Client: How does a binder grip a site that mixes positively charged side chains with aromatic rings and glycine-containing loops? That is the problem this bacterial DUF1273 domain-containing protein poses for an 82-residue minibinder.

The target is: MRNETCCFTGHRQIPPGERAEIASRLERVISDLYQRGIRYYGAGGALGFDALAARTVIRLRENCPGMKLILVLPCLTQTRGWRPEDIAEYERIKAQADKVVYTAQQYTPGCMHRRNRHLVDNSGVCVCYLTRNSGGTAYTVNYAKKQGVNVFNIAENIKL

The starting binder is: MRLELLLAYPQDPDASDADVHVALFFRVDGEEWFFFANLRRLRIVAVARAVDTGPRRFTRRGRRVARRYRRRVLRVLRRLRR

Predicted complex (target, then binder):
Amino acid sequence: MRNETCCFTGHRQIPPGERAEIASRLERVISDLYQRGIRYYGAGGALGFDALAARTVIRLRENCPGMKLILVLPCLTQTRGWRPEDIAEYERIKAQADKVVYTAQQYTPGCMHRRNRHLVDNSGVCVCYLTRNSGGTAYTVNYAKKQGVNVFNIAENIKL
Amino acid sequence: MRLELLLAYPQDPDASDADVHVALFFRVDGEEWFFFANLRRLRIVAVARAVDTGPRRFTRRGRRVARRYRRRVLRVLRRLRR
């Protein structure tokens, strides 16, 4: 199962000038992983890279038999304070996921990190969008490396 | 037996808890711990093992760990606030 599972982690902001290139790279990486036998794709429900990755899996699975989107969500109130259009997108993605897992019911200061550990603990490869050594993405990438999970950073060598 | 800082980072701007500005990830006596803190007030607001799943900001162990390492953790926070 882990050997067939990819997780995603990345920053909540993708500069507009990078979006098309990041999306193109991500599609190529997911397609390659599928050809190598990766079937389960885990995303965290956050804005930015999480949403892009989830949408890419949803689109690609239409022509990739057995490709599954697993949403691993930190708590029931993840979208508190989000803009209405972002909440609508979150709900559209959630409605299309093959499985939804909540790692907690209630918000706690550590719930995002626990969700991220869950993603990594169930994965053999991690595809990340990491542009600076800070934030929850940096934690998750460091954790993945410590657990022996192969990490591929889609942000490397980006030119506008 | 030793406090080892593994990673320190600011919390994401859209986190649900406005009192938490930074997460510090430490190894304490062979176990991995998160310290969540308010940088403006220099306060530790939550302490939990990385494996803890409960909703509490502080468990009994977390309170003891917070008290034991408070001084060292506050020194890290002061550096980060600069």
């Amino acid at each position: 199962m882990r050997n067939e599972t990819c997780c995603f982690t990345g920053h909540r902001q993708i500069p507009p000038g990078e979006r098309a290139e990041i999306a193109s790279r991500l599609e190529r990486v997911i397609s390659d992983l599928y050809q190598r036998g990766i079937r389960y794709y885990g995303a965290g429900g956050a804005l930015g890279f999480d949403a892009l990755a989830a949408r890419t899996v949803i689109r690609l699975r239409e022509n990739c038999p057995g490709m599954k989107l697993i949403l691993v969500l930190p708590c029931l109130t993840q979208t508190r304070g989000w803009r209405p259009e972002d909440i609508a997108e979150y709900e559209r993605i959630k409605a299309q996921a093959d499985k939804v897992v909540y790692t907690a019911q209630q918000y706690t200061p550590g719930c995002m990190h626990r969700r991220n550990r869950h993603l990594v603990d169930n994965s053999g490869v991690c595809v990340c969008y990491l542009t600076r050594n800070s934030g929850g993405t940096a934690y998750t990438v460091n954790y993945a490396k410590k657990q022996g999970v192969n990490v591929f950073n889609i942000a490397e060598n980006i030119k506008l | 037996m030793r406090l080892e800082l593994l990673l320190a980072y600011p919390q994401d701007p859209d986190a649900s808890d406005a009192d938490v500005h930074v997460a510090l990830f430490f190894r304490v006596d062979g176990e991995e711990w998160f310290f969540f803190a308010n940088l403006r007030r220099l306060r530790i607001v939550a302490v939990a093992r990385a494996v803890d799943t409960g909703p509490r900001r502080f468990t009994r162990r977390g309170r003891r760990v917070a008290r034991r390492y408070r001084r060292r953790v506050l020194r890290v926070l002061r550096r980060l606030r600069r």

Consultant: It has to reconcile charge, hydrogen bonding and nonpolar packing. Every structure and binding outcome here is computed rather than measured.

Client: Does binding rise after Q11E?

Consultant: Yes, predicted binding rises sharply. The binder's loop residue Gln11 only grazes target Pro109. In a shifted pose, Glu11 hydrogen-bonds to the target's Tyr107 and Gly110 backbone and rests against Pro109 and Met112. A carboxylate is a strong hydrogen-bond acceptor, which probably suits this loop. This design becomes the current lead.

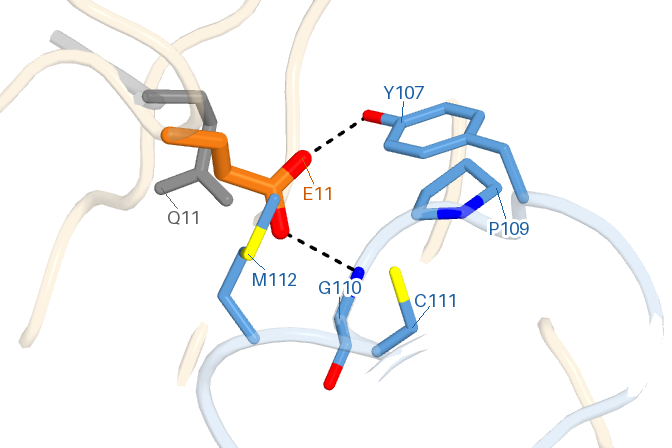
Q11E near target Tyr107, Pro109, Gly110 and Met112, with the old side chain gray, the new one orange and target residues blue. Only one of the repeated predictions is pictured each time, with dashes for its possible hydrogen bonds; the text counts only contacts that most of the models share.

Client: Does D12F/D17E/F25I make the binder stick better?

Consultant: No, it makes modelled binding much worse. In the binder's loop, Phe12 meets target Tyr107 and Met112 where Asp12 makes only glancing contacts, but Glu17 loses Asp17's salt bridge to target Arg80. On strand 2, Ile25 keeps Phe25's contact with target Tyr139. No single mutation can be blamed.

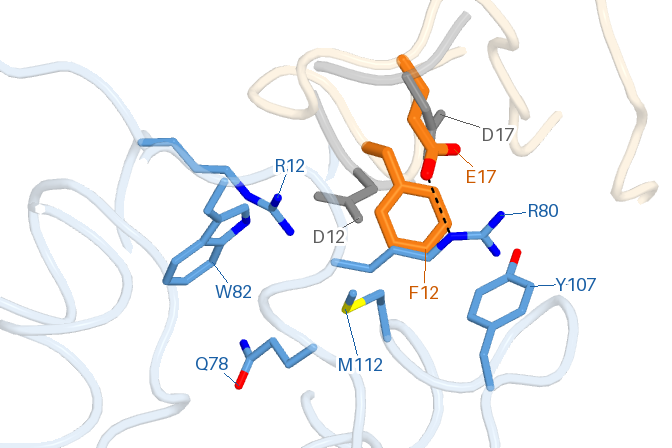
D12F and D17E with target Arg12, Arg80, Tyr107 and Met112.

Client: So if I introduce F25L, does binding go down?

Consultant: No, it is predicted to go up, and this becomes the current lead. Both side chains lie against target Tyr139. The smaller leucine may let neighbours settle closer: binder Ala50 now reaches Tyr139 and binder Thr53 makes a backbone hydrogen bond to target Arg117, although binder His21 loses its bond to target Tyr107.

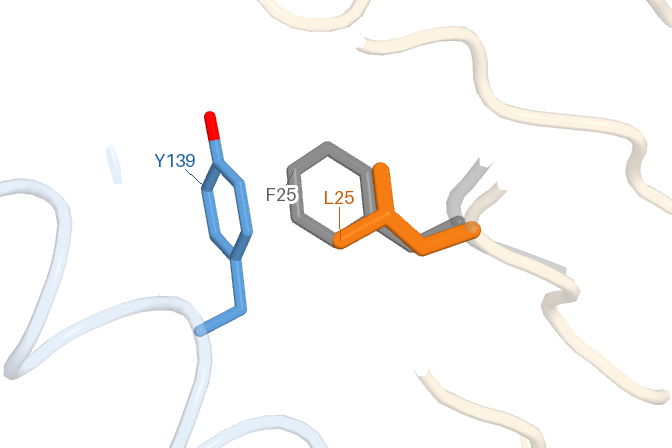
F25L beside target Tyr139.

Client: What would you expect from L25M?

Consultant: Expect much weaker binding. Methionine still meets target Tyr139, but binder Asp14 loses its hydrogen bond to the target's Leu47 backbone, and binder Thr53 leaves target His113. A flexible, unbranched chain may brace the interface less well than leucine.

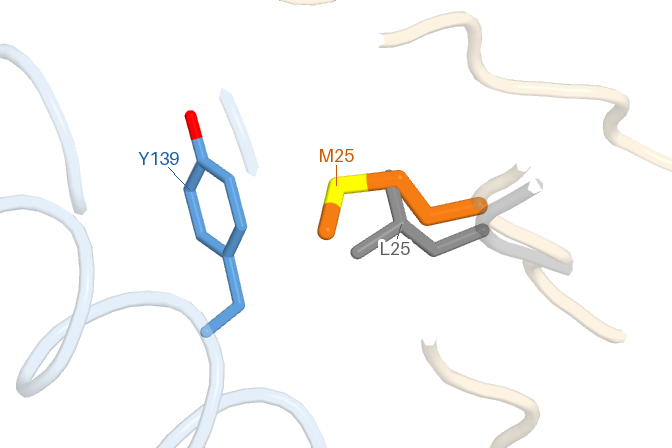
L25M beside target Tyr139.

Client: With D12E, should we expect improvement?

Consultant: No, expect a steep decline. In the current lead, Asp12 sits against target Met112; with Glu12, the binder cannot be placed reliably. The charge is unchanged, so the loop may have little room for a longer side chain.

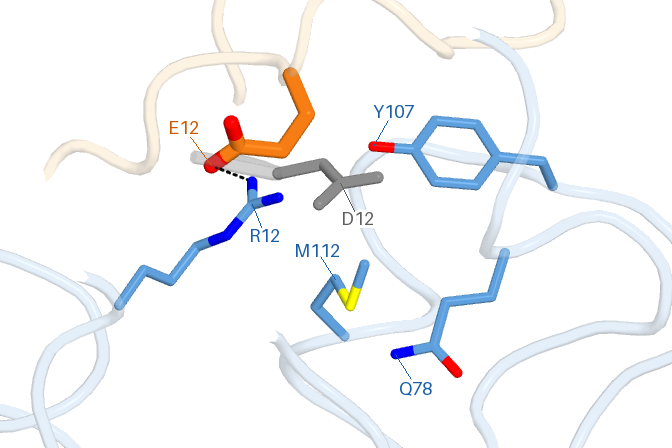
D12E with target Arg12, Gln78, Tyr107 and Met112.

Client: Does binding rise after F34N?

Consultant: No, predicted binding falls heavily, with no dependable bound arrangement. Phe34, on binder strand 3, lies against target His113 and Tyr139. A small, polar asparagine probably cannot cover those rings.

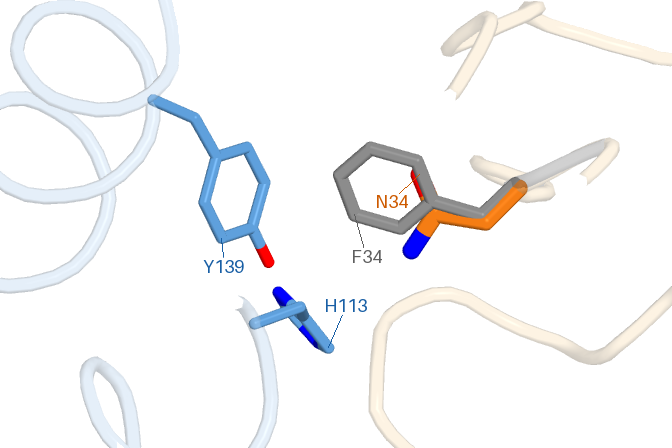
F34N with target His113 and Tyr139, overlaid on the earlier pose.

Client: In your view, does L7Y/A15G/F34M improve the grip?

Consultant: No, computed binding is far worse and the pose uncertain. In the current lead, Leu7 on strand 1 contacts target Ala138 and Tyr139, Ala15 in the loop brushes target Trp82, and Phe34 covers target His113 and Tyr139. Reshaping two partners of Tyr139 could hurt, as could a looser loop, but the effects are inseparable.

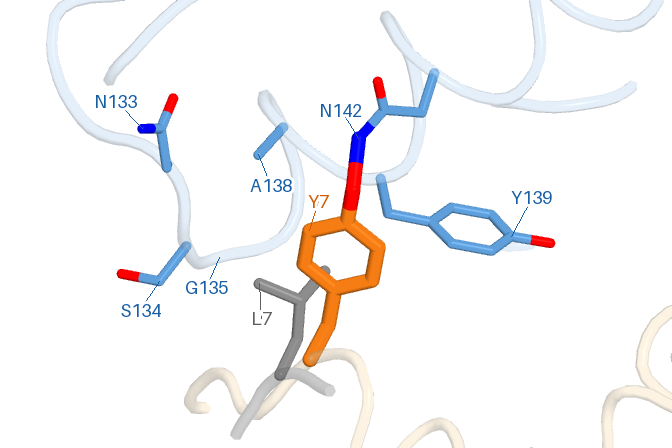
L7Y with target Asn133, Ala138, Tyr139 and Asn142.

Client: If I introduce S16P, does binding go down?

Consultant: No, modelled binding goes up, and Pro16 joins the current lead. Serine and proline both rest on target Gly81, so contacts don't explain the gain. Proline may hold the binder's loop nearer its bound shape.

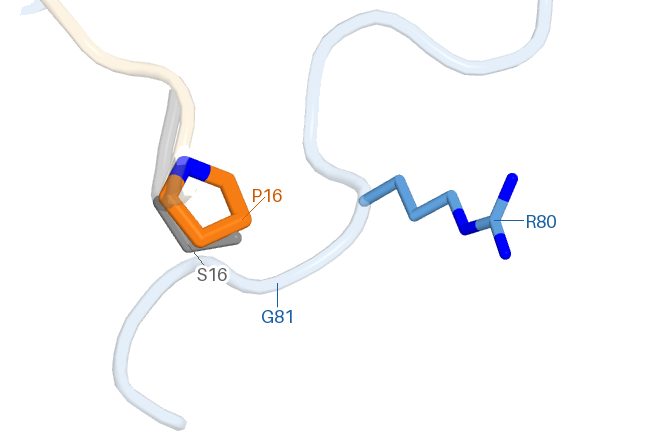
S16P beside target Arg80 and Gly81.

Client: What would you expect if P55Q were applied?

Consultant: Expect roughly unchanged binding. The binder's loop residue Pro55 skims target Arg114, while Gln55 leans on it and hydrogen-bonds to the target's Thr103 backbone. Binder Thr53 loses contact with target His113 and Arg117, perhaps cancelling the benefit. The current lead keeps Pro55.

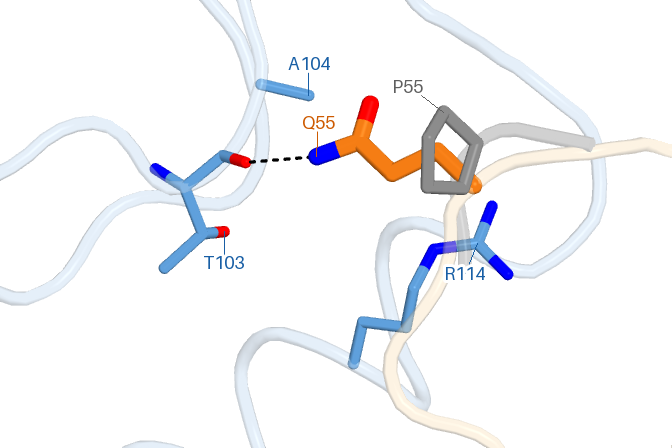
P55Q with target Thr103, Ala104 and Arg114.

Client: Should we expect P13T to improve the binder?

Consultant: No, expect a large decline. Binder Pro13 nestles against target Arg12, which threonine hardly reaches. Along the same loop, Asp14 loses its backbone hydrogen bond to target Trp82 and Pro16 leaves target Gly81. Releasing Arg12 may unsettle this whole stretch.

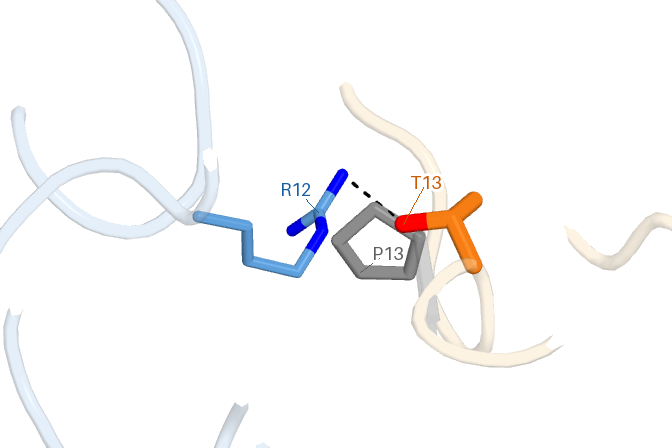
P13T beside target Arg12.

Client: Does binding rise after V51D/D52E/G54S?

Consultant: Yes, it is predicted to rise, and all three loop mutations enter the current lead. Binder position 51 still grazes target Arg117, position 52 moves its faint contact from there to target Arg114, and Ser54 loses Gly54's backbone hydrogen bond to Arg114. These contacts don't account for the gain. Extra negative charge near arginines may help, but no mutation earns individual credit.

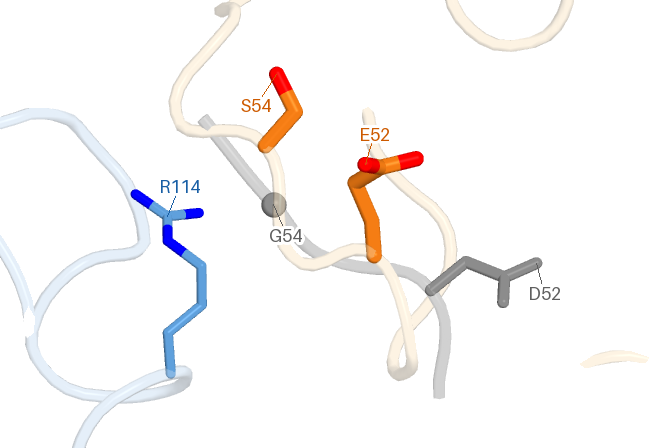
G54S and D52E near target Arg114.

Client: Does Y9R/E11K/F36Y make it stick better?

Consultant: No, predicted binding is much worse, and no trustworthy pose emerges. In the current lead, Tyr9 on strand 1 covers target Gly135 and Gly136, Glu11 bonds to target Tyr107 and Gly110, and Phe36 on strand 3 covers target Pro109 and Gly110. New positive charges plausibly clash with this basic site, though the added hydroxyl could also matter.

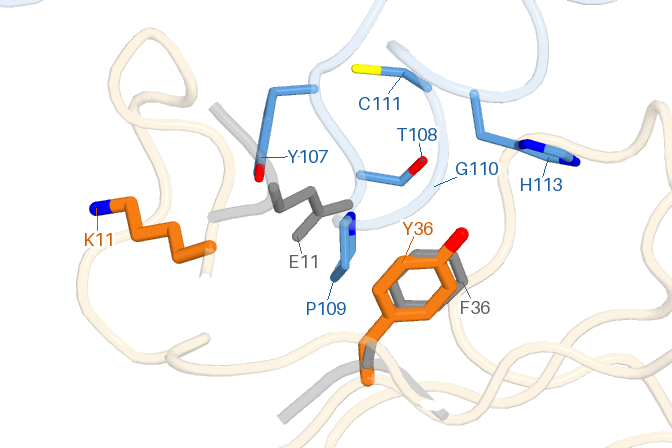
F36Y and E11K with target Tyr107, Pro109, Gly110 and His113.

Client: And with Y9N, does binding go down?

Consultant: Yes, modelled binding drops steeply. Binder Asn9 still touches target Gly135 and hydrogen-bonds to the Gly136 backbone, but the pose shifts and binder Glu11 loses its hold on target Tyr107, Pro109 and Gly110. Tyrosine's flat ring over the glycines probably helps orient the binder.

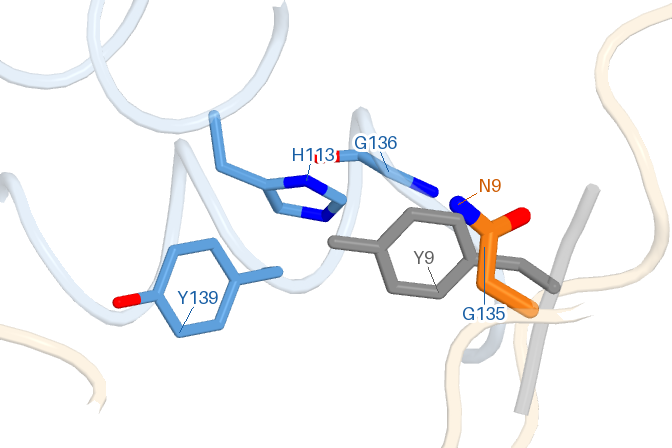
Y9N with target His113, Gly135, Gly136 and Tyr139.

Client: What would you expect from A46V/P55Q/R57T?

Consultant: Expect weaker binding. On binder strand 4, Val46 meets target Pro109 as alanine does. In the following loop, Gln55 stays peripheral and Thr57 loses Arg57's contact with Pro109. Since P55Q alone is neutral in an earlier design, suspicion falls on that lost contact or valine's bulk.

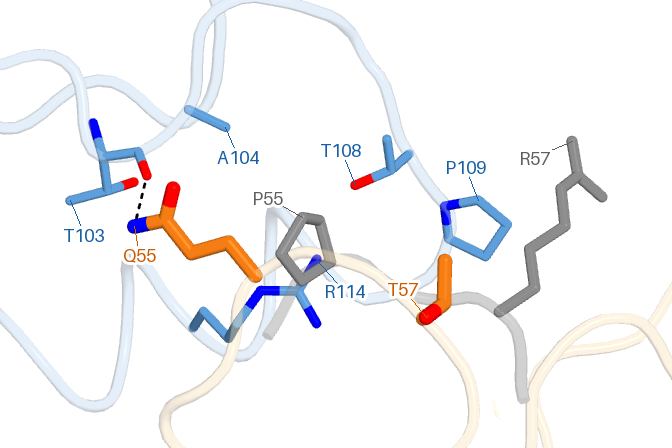
P55Q and R57T with target Thr108, Pro109 and Arg114.

Client: If we introduced P13E/A50Q/R57W, should the binder improve?

Consultant: No, expect a major decline, despite added loop contacts. Binder Glu13 adds a salt bridge to target Arg12 and a bond to the Gly136 backbone. Binder Gln50 adds a hydrogen bond to target Tyr139, and binder Trp57 extends from target Pro109 to Gly110 and Arg114. However, binder Asp14 loses its hydrogen bonds to target Leu47 and Trp82, which may outweigh them.

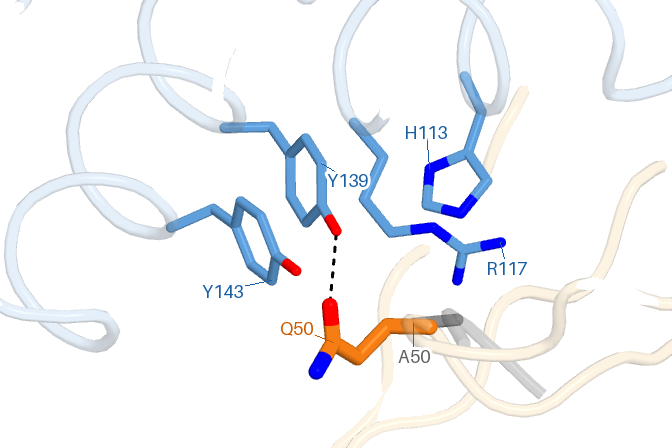
A50Q with target His113, Arg117, Tyr139 and Tyr143.

Client: Does binding rise after P13E alone?

Consultant: No, predicted binding stays flat, and the current lead keeps Pro13. A salt bridge replaces packing against target Arg12, apparently an even trade. The previous decline therefore probably involves A50Q, R57W or the combination of mutations.

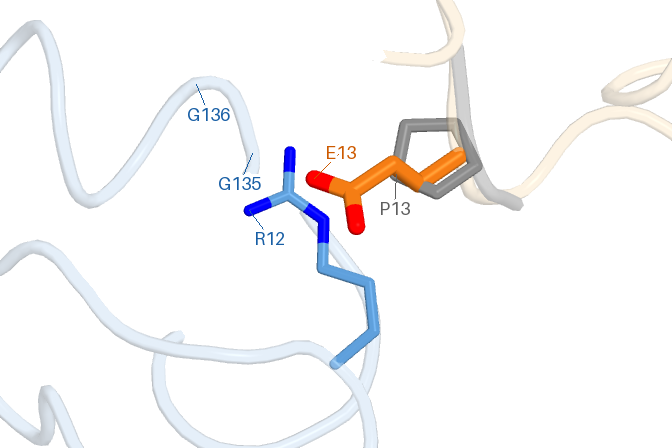
P13E with target Arg12, Gly135 and Gly136.

Client: If I introduce L7K, does binding go down?

Consultant: Yes, computed binding drops sharply. Binder Leu7 fits against target Ala138 and Tyr139, whereas lysine merely brushes target Asn133 and Asn142. The pose shifts, moving binder Tyr9 off the target's glycines and separating binder Glu11 from target Tyr107. A charged side chain seems ill suited to this nonpolar patch.

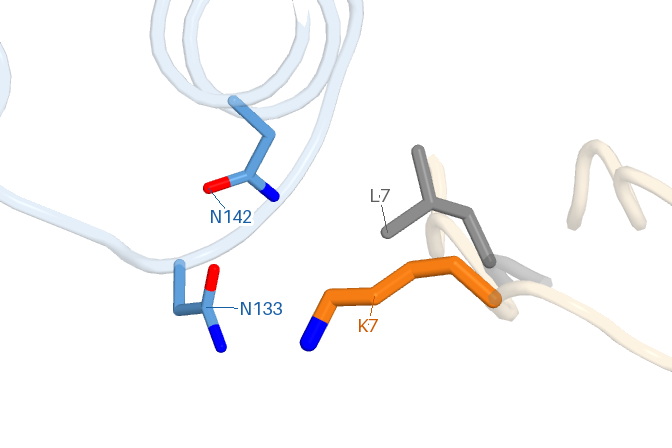
L7K with target Asn133 and Asn142, the old binder overlaid on the new pose.

Client: Which design is best overall?

Consultant: The one carrying Q11E/S16P/F25L/V51D/D52E/G54S. It is predicted to bind far better than the start, with a confidently modelled interface.

Its sequence is: MRLELLLAYPEDPDAPDADVHVALLFRVDGEEWFFFANLRRLRIVAVARADETSPRRFTRRGRRVARRYRRRVLRVLRRLRR

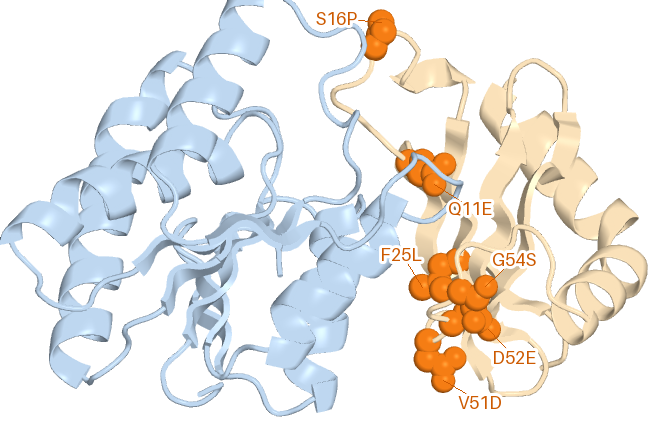
The final complex, with the target pale blue, the binder pale orange and side chains that differ from the start as orange spheres.

Client: So what does this target want from a binder?

Consultant: The predictions favor a nonpolar sheet face with acidic loops beside it. Binder Leu7, Leu25 and Phe34 surround target Tyr139, with leucine preferred to phenylalanine or methionine at 25. Binder Tyr9 lays a ring over target Gly135 and Gly136. Binder Phe36, Ala46 and Arg57 flank target Pro109, though none is varied alone.

In the binder's loops, they favor Glu11 for hydrogen bonds to target Tyr107 and Gly110, a short aspartate at 12, proline or glutamate at 13 to engage target Arg12, and proline at 16. Binder Asp14, never varied, ties together target Arg12, Leu47 and Trp82. The binder's Asp51, Glu52 and Ser54 are supported only as a group.

They disfavor lysine at 7, asparagine in place of the rings at 9 and 34, a longer side chain at 12 and threonine at 13. Be wary, too, of new contacts that cost Glu11 or Asp14 their hydrogen bonds.